Mutating a minibinder against a DUF1993 protein

The target is a DUF1993 domain-containing protein from Pseudomonadaceae: MALTMHQSSVFYFTRLLNNLSNILAKAQAHADEAGTDPKDLLEARLAEDMFNLSQQIQMACLHPILFVAGITGKPAELQKDEDRSFAELRSRISETISVLESIRPEDLNGSEDREIVLATPRADLPFTGQGSLQIFSLPNFFFHVVTAYDILRHRGVPLGKMDFLGGLK

The starting design is an 87-residue minibinder: GVFEFLKEASEKGILEVTKEEYEKMIEELKEELGDGDEGIFIQKSPEFVEEPDPDYVYIQVIVVPPTDPKNPDPNNSPFEVLIKVKK

Predicted starting complex, target first:
Amino acid sequence: MALTMHQSSVFYFTRLLNNLSNILAKAQAHADEAGTDPKDLLEARLAEDMFNLSQQIQMACLHPILFVAGITGKPAELQKDEDRSFAELRSRISETISVLESIRPEDLNGSEDREIVLATPRADLPFTGQGSLQIFSLPNFFFHVVTAYDILRHRGVPLGKMDFLGGLK
Amino acid sequence: GVFEFLKEASEKGILEVTKEEYEKMIEELKEELGDGDEGIFIQKSPEFVEEPDPDYVYIQVIVVPPTDPKNPDPNNSPFEVLIKVKK
């Protein structure tokens, strides 16, 4: 039996976003315990030309929203980029999860073969629904989640691989 | 420019344009936005319109402008514009 589009997308997005929210809670607790300004973490980045932590979270939430809008044709539930605290970032994650939880498995029936075109400044990129998930949406999502984890780990937040995976039970 | 026009139009409901106007706007938007990891438009014949007019093609355009990591502008956020074009 093959995996469904819902099992291959909404499940992974939702699971890792919940884990990311818990990671942010640990980061806030770490800053509070150390008596440091949370902005030191929120504005941290791995390279001068890479997004900071807040921006990584915003992108990690954006990609699931773009996927859902593109694959279903439903209006996108786009979010404003005005987060200035861990609490606001966690609220953004909660809103994103709510969008994902509104998508039923049958909403994605037949979407794996659906033609989707991603227009970019350089070219129009045709995908199947499955191709857009595997080549564009999931890789982008994982990139931003992992980068957010790595920023925080690099800055001394006591995170481990299981914070990213969220436990195996 | 066309970015600002579409952003304002996105707040007013479905934008009606001709096919030629649509094609020109999208081309100008691509040039105005330039290169970026996140500057994507998602286009499709959308099923989001509950009772679509059969004389029109309905298009969902999601605009994700590039963000300067060092100088983010919150007014330069992603937006969605719904467009209809007469067949």
């Amino acid at each position: 039996m093959a995996l469904t589009m819902h099992q291959s997308s909404v499940f992974y997005f939702t699971r890792l976003l919940n884990n990311l929210s818990n990671i942010l809670a640990k980061a806030q607790a770490h800053a509070d315990e150390a008596g440091t300004d949370p902005k030191d973490l929120l504005e941290a980045r791995l390279a001068e030309d890479m997004f900071n932590l807040s921006q990584q979270i915003q992108m990690a939430c954006l990609h699931p929203i773009l996927f859902v809008a593109g694959i279903t044709g439903k209006p996108a539930e786009l979010q404003k980029d005005e987060d200035r605290s861990f609490a606001e970032l966690r609220s953004r994650i909660s809103e994103t999860i709510s969008v994902l939880e509104s998508i039923r498995p049958e909403d994605l029936n037949g979407s794996e073969d659906r033609e989707i075109v991603l227009a970019t400044p350089r070219a129009d990129l045709p995908f199947t629904g499955q191709g857009s998930l595997q080549i564009f949406s999931l890789p982008n999502f994982f990139f931003h989640v992992v980068t957010a984890y790595d920023i925080l780990r690099h800055r001394g937040v006591p995170l481990g691989k299981m914070d990213f995976l969220g436990g195996l039970k | 420019g066309v970015f600002e026009f579409l952003k304002e139009a996105s707040e007013k409901g479905i934008l009606e344009v001709t096919k030629e106007e649509y094609e020109k706007m999208i081309e100008e938007l691509k040039e105005e936005l330039g290169d970026g990891d996140e500057g994507i438009f998602i286009q499709k014949s959308p099923e989001f319109v509950e009772e679509p007019d059969p004389d029109y093609v309905y298009i969902q355009v999601i605009v994700v402008p590039p963000t300067d990591p060092k100088n983010p502008d919150p007014n330069n956020s992603p937006f969605e514009v719904l467009i209809k074009v007469k067949k």

The site spans helix, loop and strand. Binder Ile62, Val64 and Pro78 cover a nonpolar patch formed by target Leu62, Leu66 and Leu78, while binder Gln60 and Glu80 hydrogen-bond to a target loop at Lys74 and Ala76. Binder Pro69 rests against target Phe51, and binder Lys30 forms a salt bridge with target Asp124.

All structures and binding effects here are computed, and only experiments could confirm them. Each candidate is made from, and compared with, the best design so far, called the template.

Candidate 1 carries Q43V and Q60V, on the binder's first and second strands, and is expected to be a weaker binder. Gln43 has no steady contact at this stage, but Gln60 hydrogen-bonds to the backbone of target Lys74, which a valine side chain cannot do. The mutant cannot be placed reliably, so this explanation is tentative.

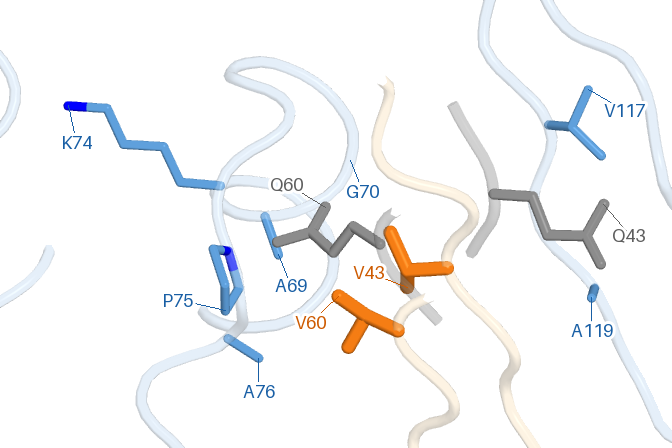
Q43V and Q60V near target Gly70, Lys74 and Val117, with old side chains gray, new ones orange and target residues blue. Here and below, any dashes link polar atoms that lie close in one sampled model; the text follows the consensus of the predictions, so the two can differ.

Candidate 2 pairs E38I with F41L, and computed binding goes up sharply. The binder's loop residue Glu38 only grazes target Phe51, whereas Ile38 nestles against target Met59, His63, Leu66 and Phe136. On the first strand, Phe41 skims target residues 117 to 119, while Leu41 packs against target Leu66 and Ile116. Burying more nonpolar surface probably explains the joint gain. Both mutations enter the template.

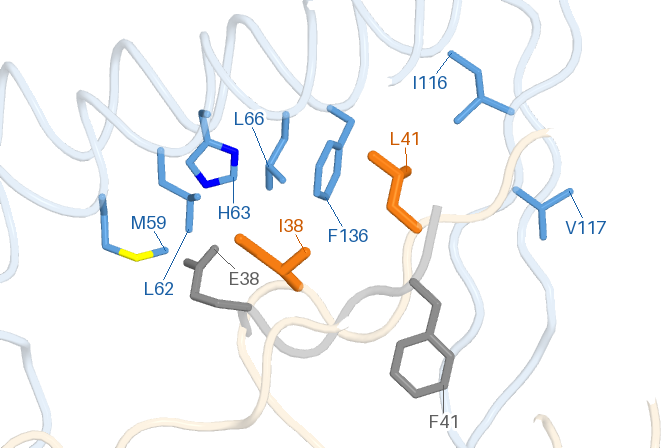
E38I and F41L with target Met59, His63, Leu66, Ile116 and Phe136.

Candidate 3, with P69Q and E80I, is predicted to destabilize the complex greatly. In a binder loop, Gln69 keeps target Phe51 and hydrogen-bonds to Arg45, but gives up proline's contacts with target Met50 and Gln55. On the third strand, Ile80 loses glutamate's packing and its hydrogen bond to the backbone of target Ala76. Either a looser loop or the missing polar anchor could be responsible.

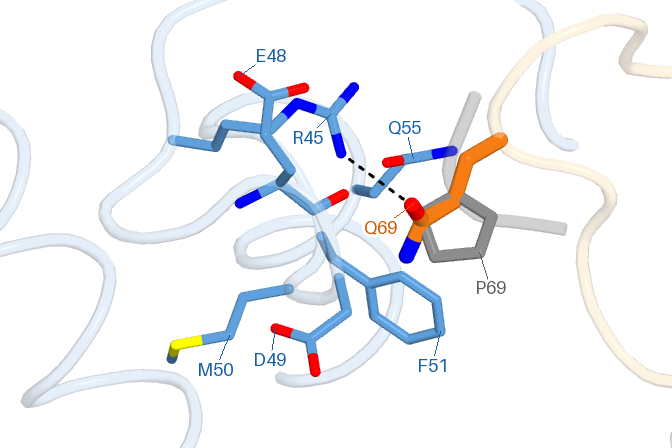
P69Q with target Arg45, Met50, Phe51 and Gln55.

In candidate 4, I40M and E47Y together are expected to hurt. Met40 preserves the first strand's backbone hydrogen bond to target Ala119 and adds packing there. Tyr47, in a binder loop, lies against target Thr72 and Gly73 but cannot replace glutamate's salt bridge to target Arg114. The added packing may not repay the lost charge pair.

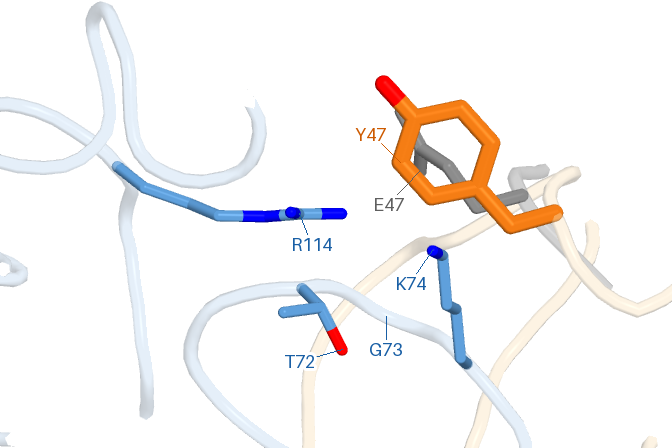
E47Y with target Thr72, Gly73 and Arg114.

Candidate 5 carries Q60R alone, which is predicted to be neutral. Arginine keeps the hydrogen bond to the backbone of target Lys74, adds one to the backbone of Ala69 and packs against that residue. These extra contacts bring no clear advantage, and the template stands.

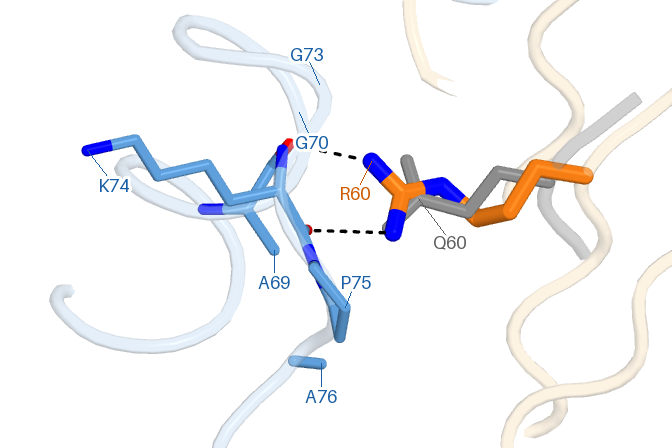
Q60R with target Ala69 and Lys74.

Candidate 6 combines F48M with Q60R and is expected to be a stronger binder. Arg60 again reaches target Ala69 and Lys74. In a binder loop, Phe48 touches target Gly73 and Pro75, while Met48 keeps only Pro75. Since Q60R alone is neutral, the gain seems to need F48M, by itself or in concert with arginine. Flexible methionine may fit more easily, though the contacts do not show why. Both mutations carry forward.

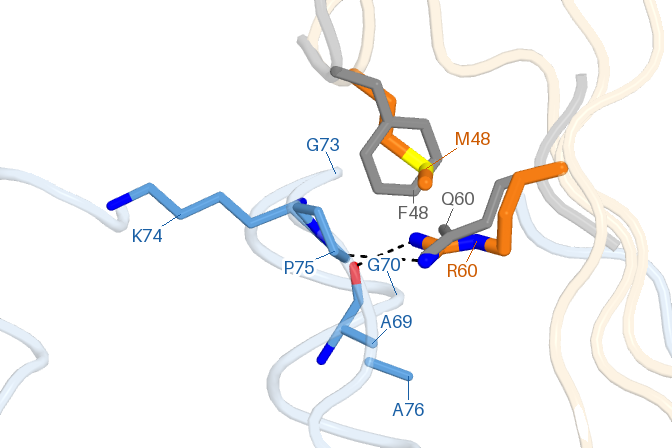
Q60R and F48M with target Ala69, Gly73, Lys74 and Pro75.

With I38M and I40K, candidate 7 sees computed binding go down steeply. Met38 leaves the pocket around target Met59 and Phe136, and Lys40 loses the backbone hydrogen bond to target Ala119. The binder shifts, also parting its Ile42 from target Val117. Both isoleucines may help hold the strand in place, but their effects cannot be separated here.

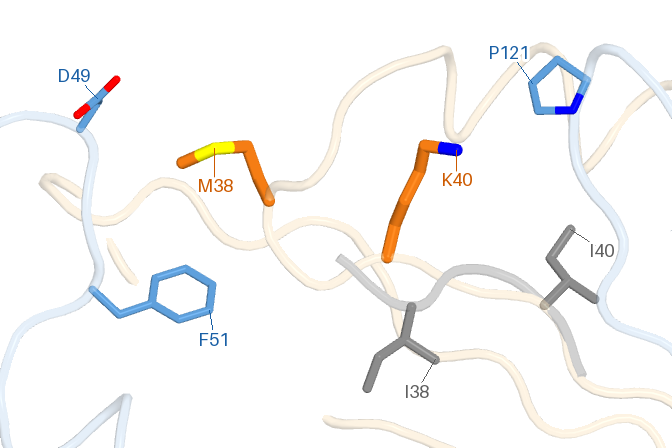
I38M and I40K near target Asp49, Phe51 and Pro121, with the old binder overlaid on the new pose.

Candidate 8 introduces I38E and E80A, a pair predicted to be strongly deleterious. Neither new residue holds a steady contact with the target. Glutamate is probably too costly to bury in the largely nonpolar pocket that Ile38 fills, and alanine lacks the reach and polar group with which Glu80 engages target Pro75 and Ala76.

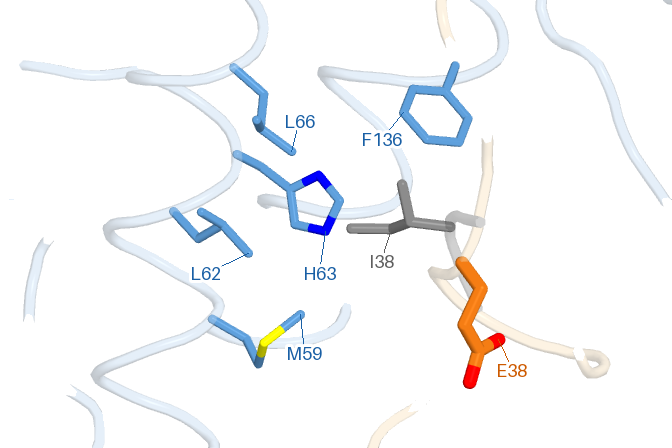
I38E with target Met59, Leu62, His63, Leu66 and Phe136.

Candidate 9 places F79D on the third strand, and this is expected to hurt. Phe79 only brushes target Leu78, whereas Asp79 forms a salt bridge with target Lys80. Meanwhile, binder Ile38 loses touch with target Leu62. Exposed salt bridges often contribute little, and aspartate may support the strand less well than phenylalanine.

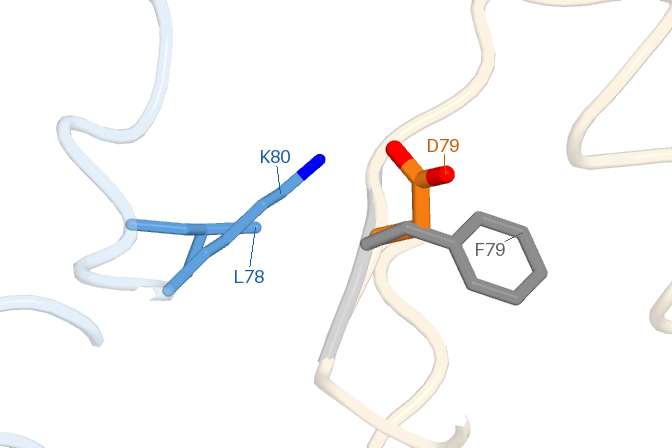
F79D with target Leu78 and Lys80.

Candidate 10, carrying I42K and E80V, is expected to be a much weaker binder. In the template, Ile42 pairs its backbone with target Val117 and leans on Ala119, while Glu80 hydrogen-bonds to target Ala76. Disturbing both regions may be the cause, but the mutant's placement is too uncertain to reveal its contacts.

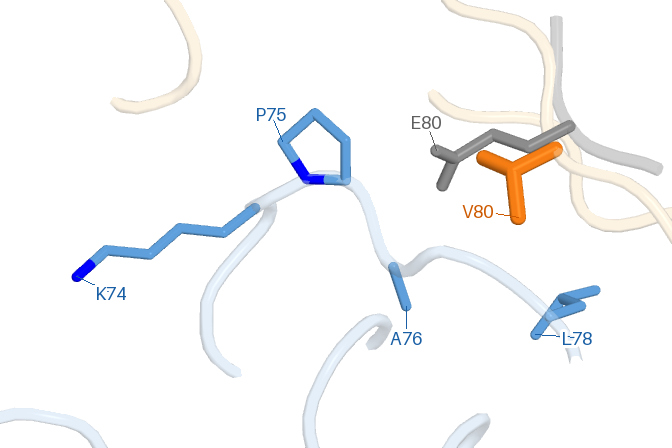
E80V with target Pro75, Ala76 and Leu78.

For candidate 11, R60H and P74R leave computed binding about the same. The shorter His60 loses arginine's hydrogen bonds to target Ala69 and Lys74. In a binder loop, Pro74 hardly meets target Asp81, and Arg74 finds no stable partner. New hydrogen bonds from binder Gln43 to target Ala69 and binder Lys44 to target Arg114 may compensate. Neither mutation is kept.

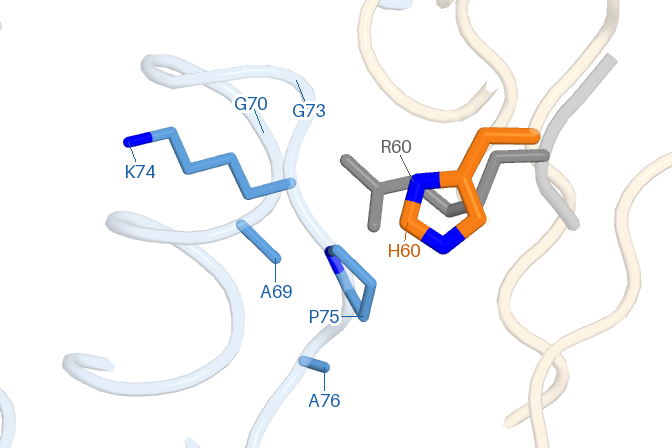
R60H with target Ala69, Lys74, Pro75 and Ala76.

Candidate 12 joins I40S with Q43M and is predicted to destabilize the complex severely. Ser40 lets go of target Ala119, and Met43 exchanges glutamine's hydrogen bonds to the backbone of target Gly70 and Glu115 for packing against Leu66 and Leu118. The strand slips so that binder Ile42 pairs with target Ala119, and binder Ile38 loses much of its pocket. The original residues likely help set the strand's alignment.

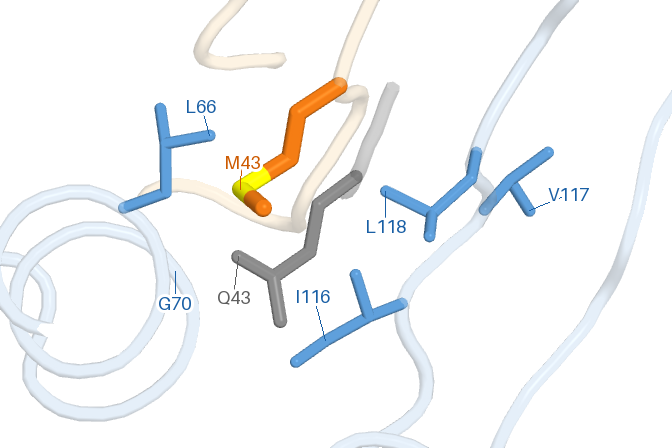
Q43M near target Leu66, Gly70 and Leu118, with the old binder overlaid on the new pose.

In candidate 13, I40L and I42W are expected to hurt badly. Both new side chains touch target Ala119, and Trp42 also covers target Val117, yet the backbone hydrogen bonds to those residues disappear. Isoleucine branches at its beta carbon, which favors an extended strand, so the replacements may pair less well despite remaining hydrophobic.

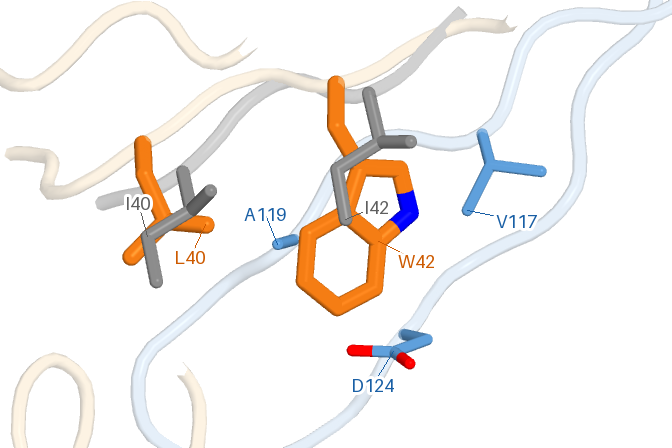
I42W and I40L with target Val117, Ala119 and Asp124.

Candidate 14 carries P78K, which is predicted to stabilize the complex. In the template, this loop proline contacts only target Leu78. Lysine lays its hydrocarbon stem against target Leu62 and Leu78, hydrogen-bonds to the backbone of Gln79 and forms a salt bridge with Asp81. It appears well suited to a nonpolar patch with an acidic rim. Although binder Pro69 loses a hydrogen bond to target Arg45, P78K joins the template.

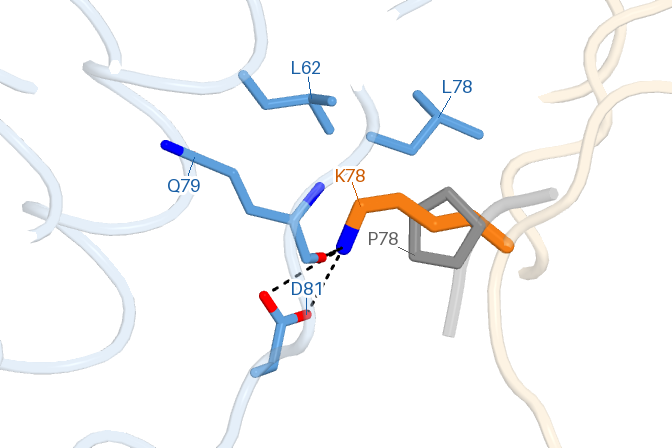
P78K with target Leu62, Leu78, Gln79 and Asp81.

Candidate 15 has the single mutation I42M, and computed binding goes down sharply. Met42 touches target Ala119 and Thr120 but loses the backbone pairing with Val117. The salt bridge from binder Asp35 to target Arg122 also goes, as does the hydrogen bond from binder Ser45 to target Gly73. This isolates position 42 and supports the idea that beta branching steadies the strand.

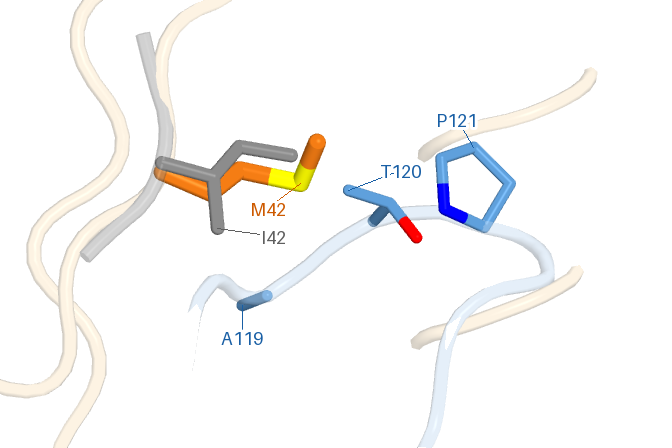
I42M near target Ala119, Thr120 and Pro121, with the old binder overlaid on the new pose.

Candidate 16 restores a starting residue through L41F, which is predicted to be deleterious. Leu41 now sits against target Leu66 and Leu118, and phenylalanine keeps these while adding target Ile116 and Phe136. The contacts alone do not explain the loss, though the larger, rigid ring may crowd the space. Leucine stays.

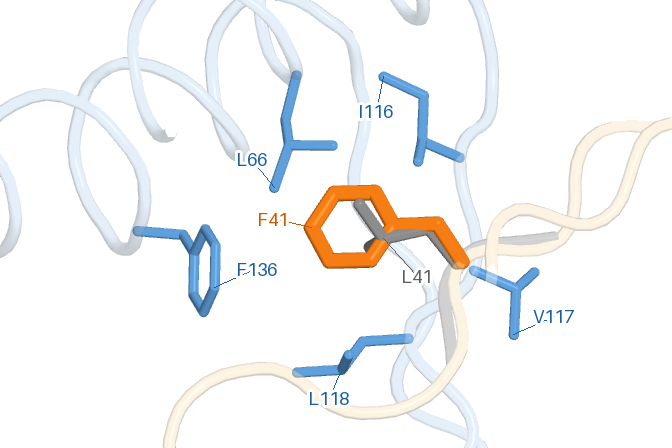
L41F with target Leu66, Ile116, Leu118 and Phe136.

The best design overall is candidate 14, which carries E38I, F41L, F48M, Q60R and P78K and is expected to be a much stronger binder than the start, with a confidently modelled interface.

Its sequence is: GVFEFLKEASEKGILEVTKEEYEKMIEELKEELGDGDIGILIQKSPEMVEEPDPDYVYIRVIVVPPTDPKNPDPNNSKFEVLIKVKK

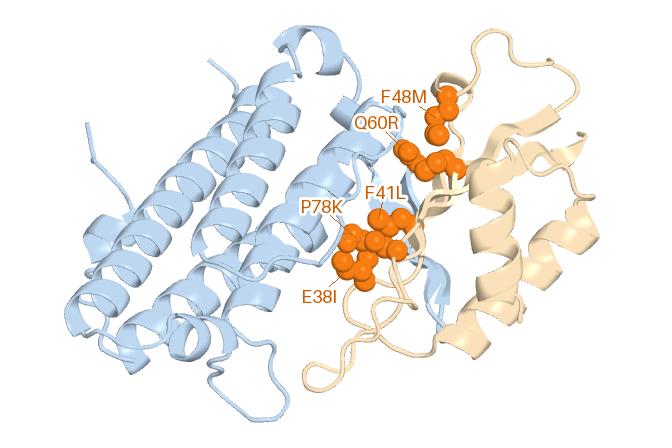
The final complex, with the target pale blue, the binder pale orange and side chains that differ from the start as orange spheres.

Against this target, the predictions favor a binder that covers the nonpolar surface around target Leu66 and Phe136 while pairing a strand with target Val117 and Ala119. On the binder, that means isoleucine at 38, leucine rather than phenylalanine at 41, and isoleucine at 40 and 42. Single mutations support the choices at 41 and 42, while the evidence at 38 and 40 comes from pairs.

Around this core, the predictions favor lysine at binder position 78, offering both packing and positive charge, and methionine at 48 alongside Arg60, although position 60 tolerates several polar residues. Paired mutations also suggest keeping binder Gln43 and Glu80 for hydrogen bonds to the target backbone, Glu47 for its salt bridge and Pro69 for loop packing. The changes to avoid, by these predictions, are charges at 38, 40 or 42, aspartate at 79, and any added packing that costs the strand its backbone hydrogen bonds.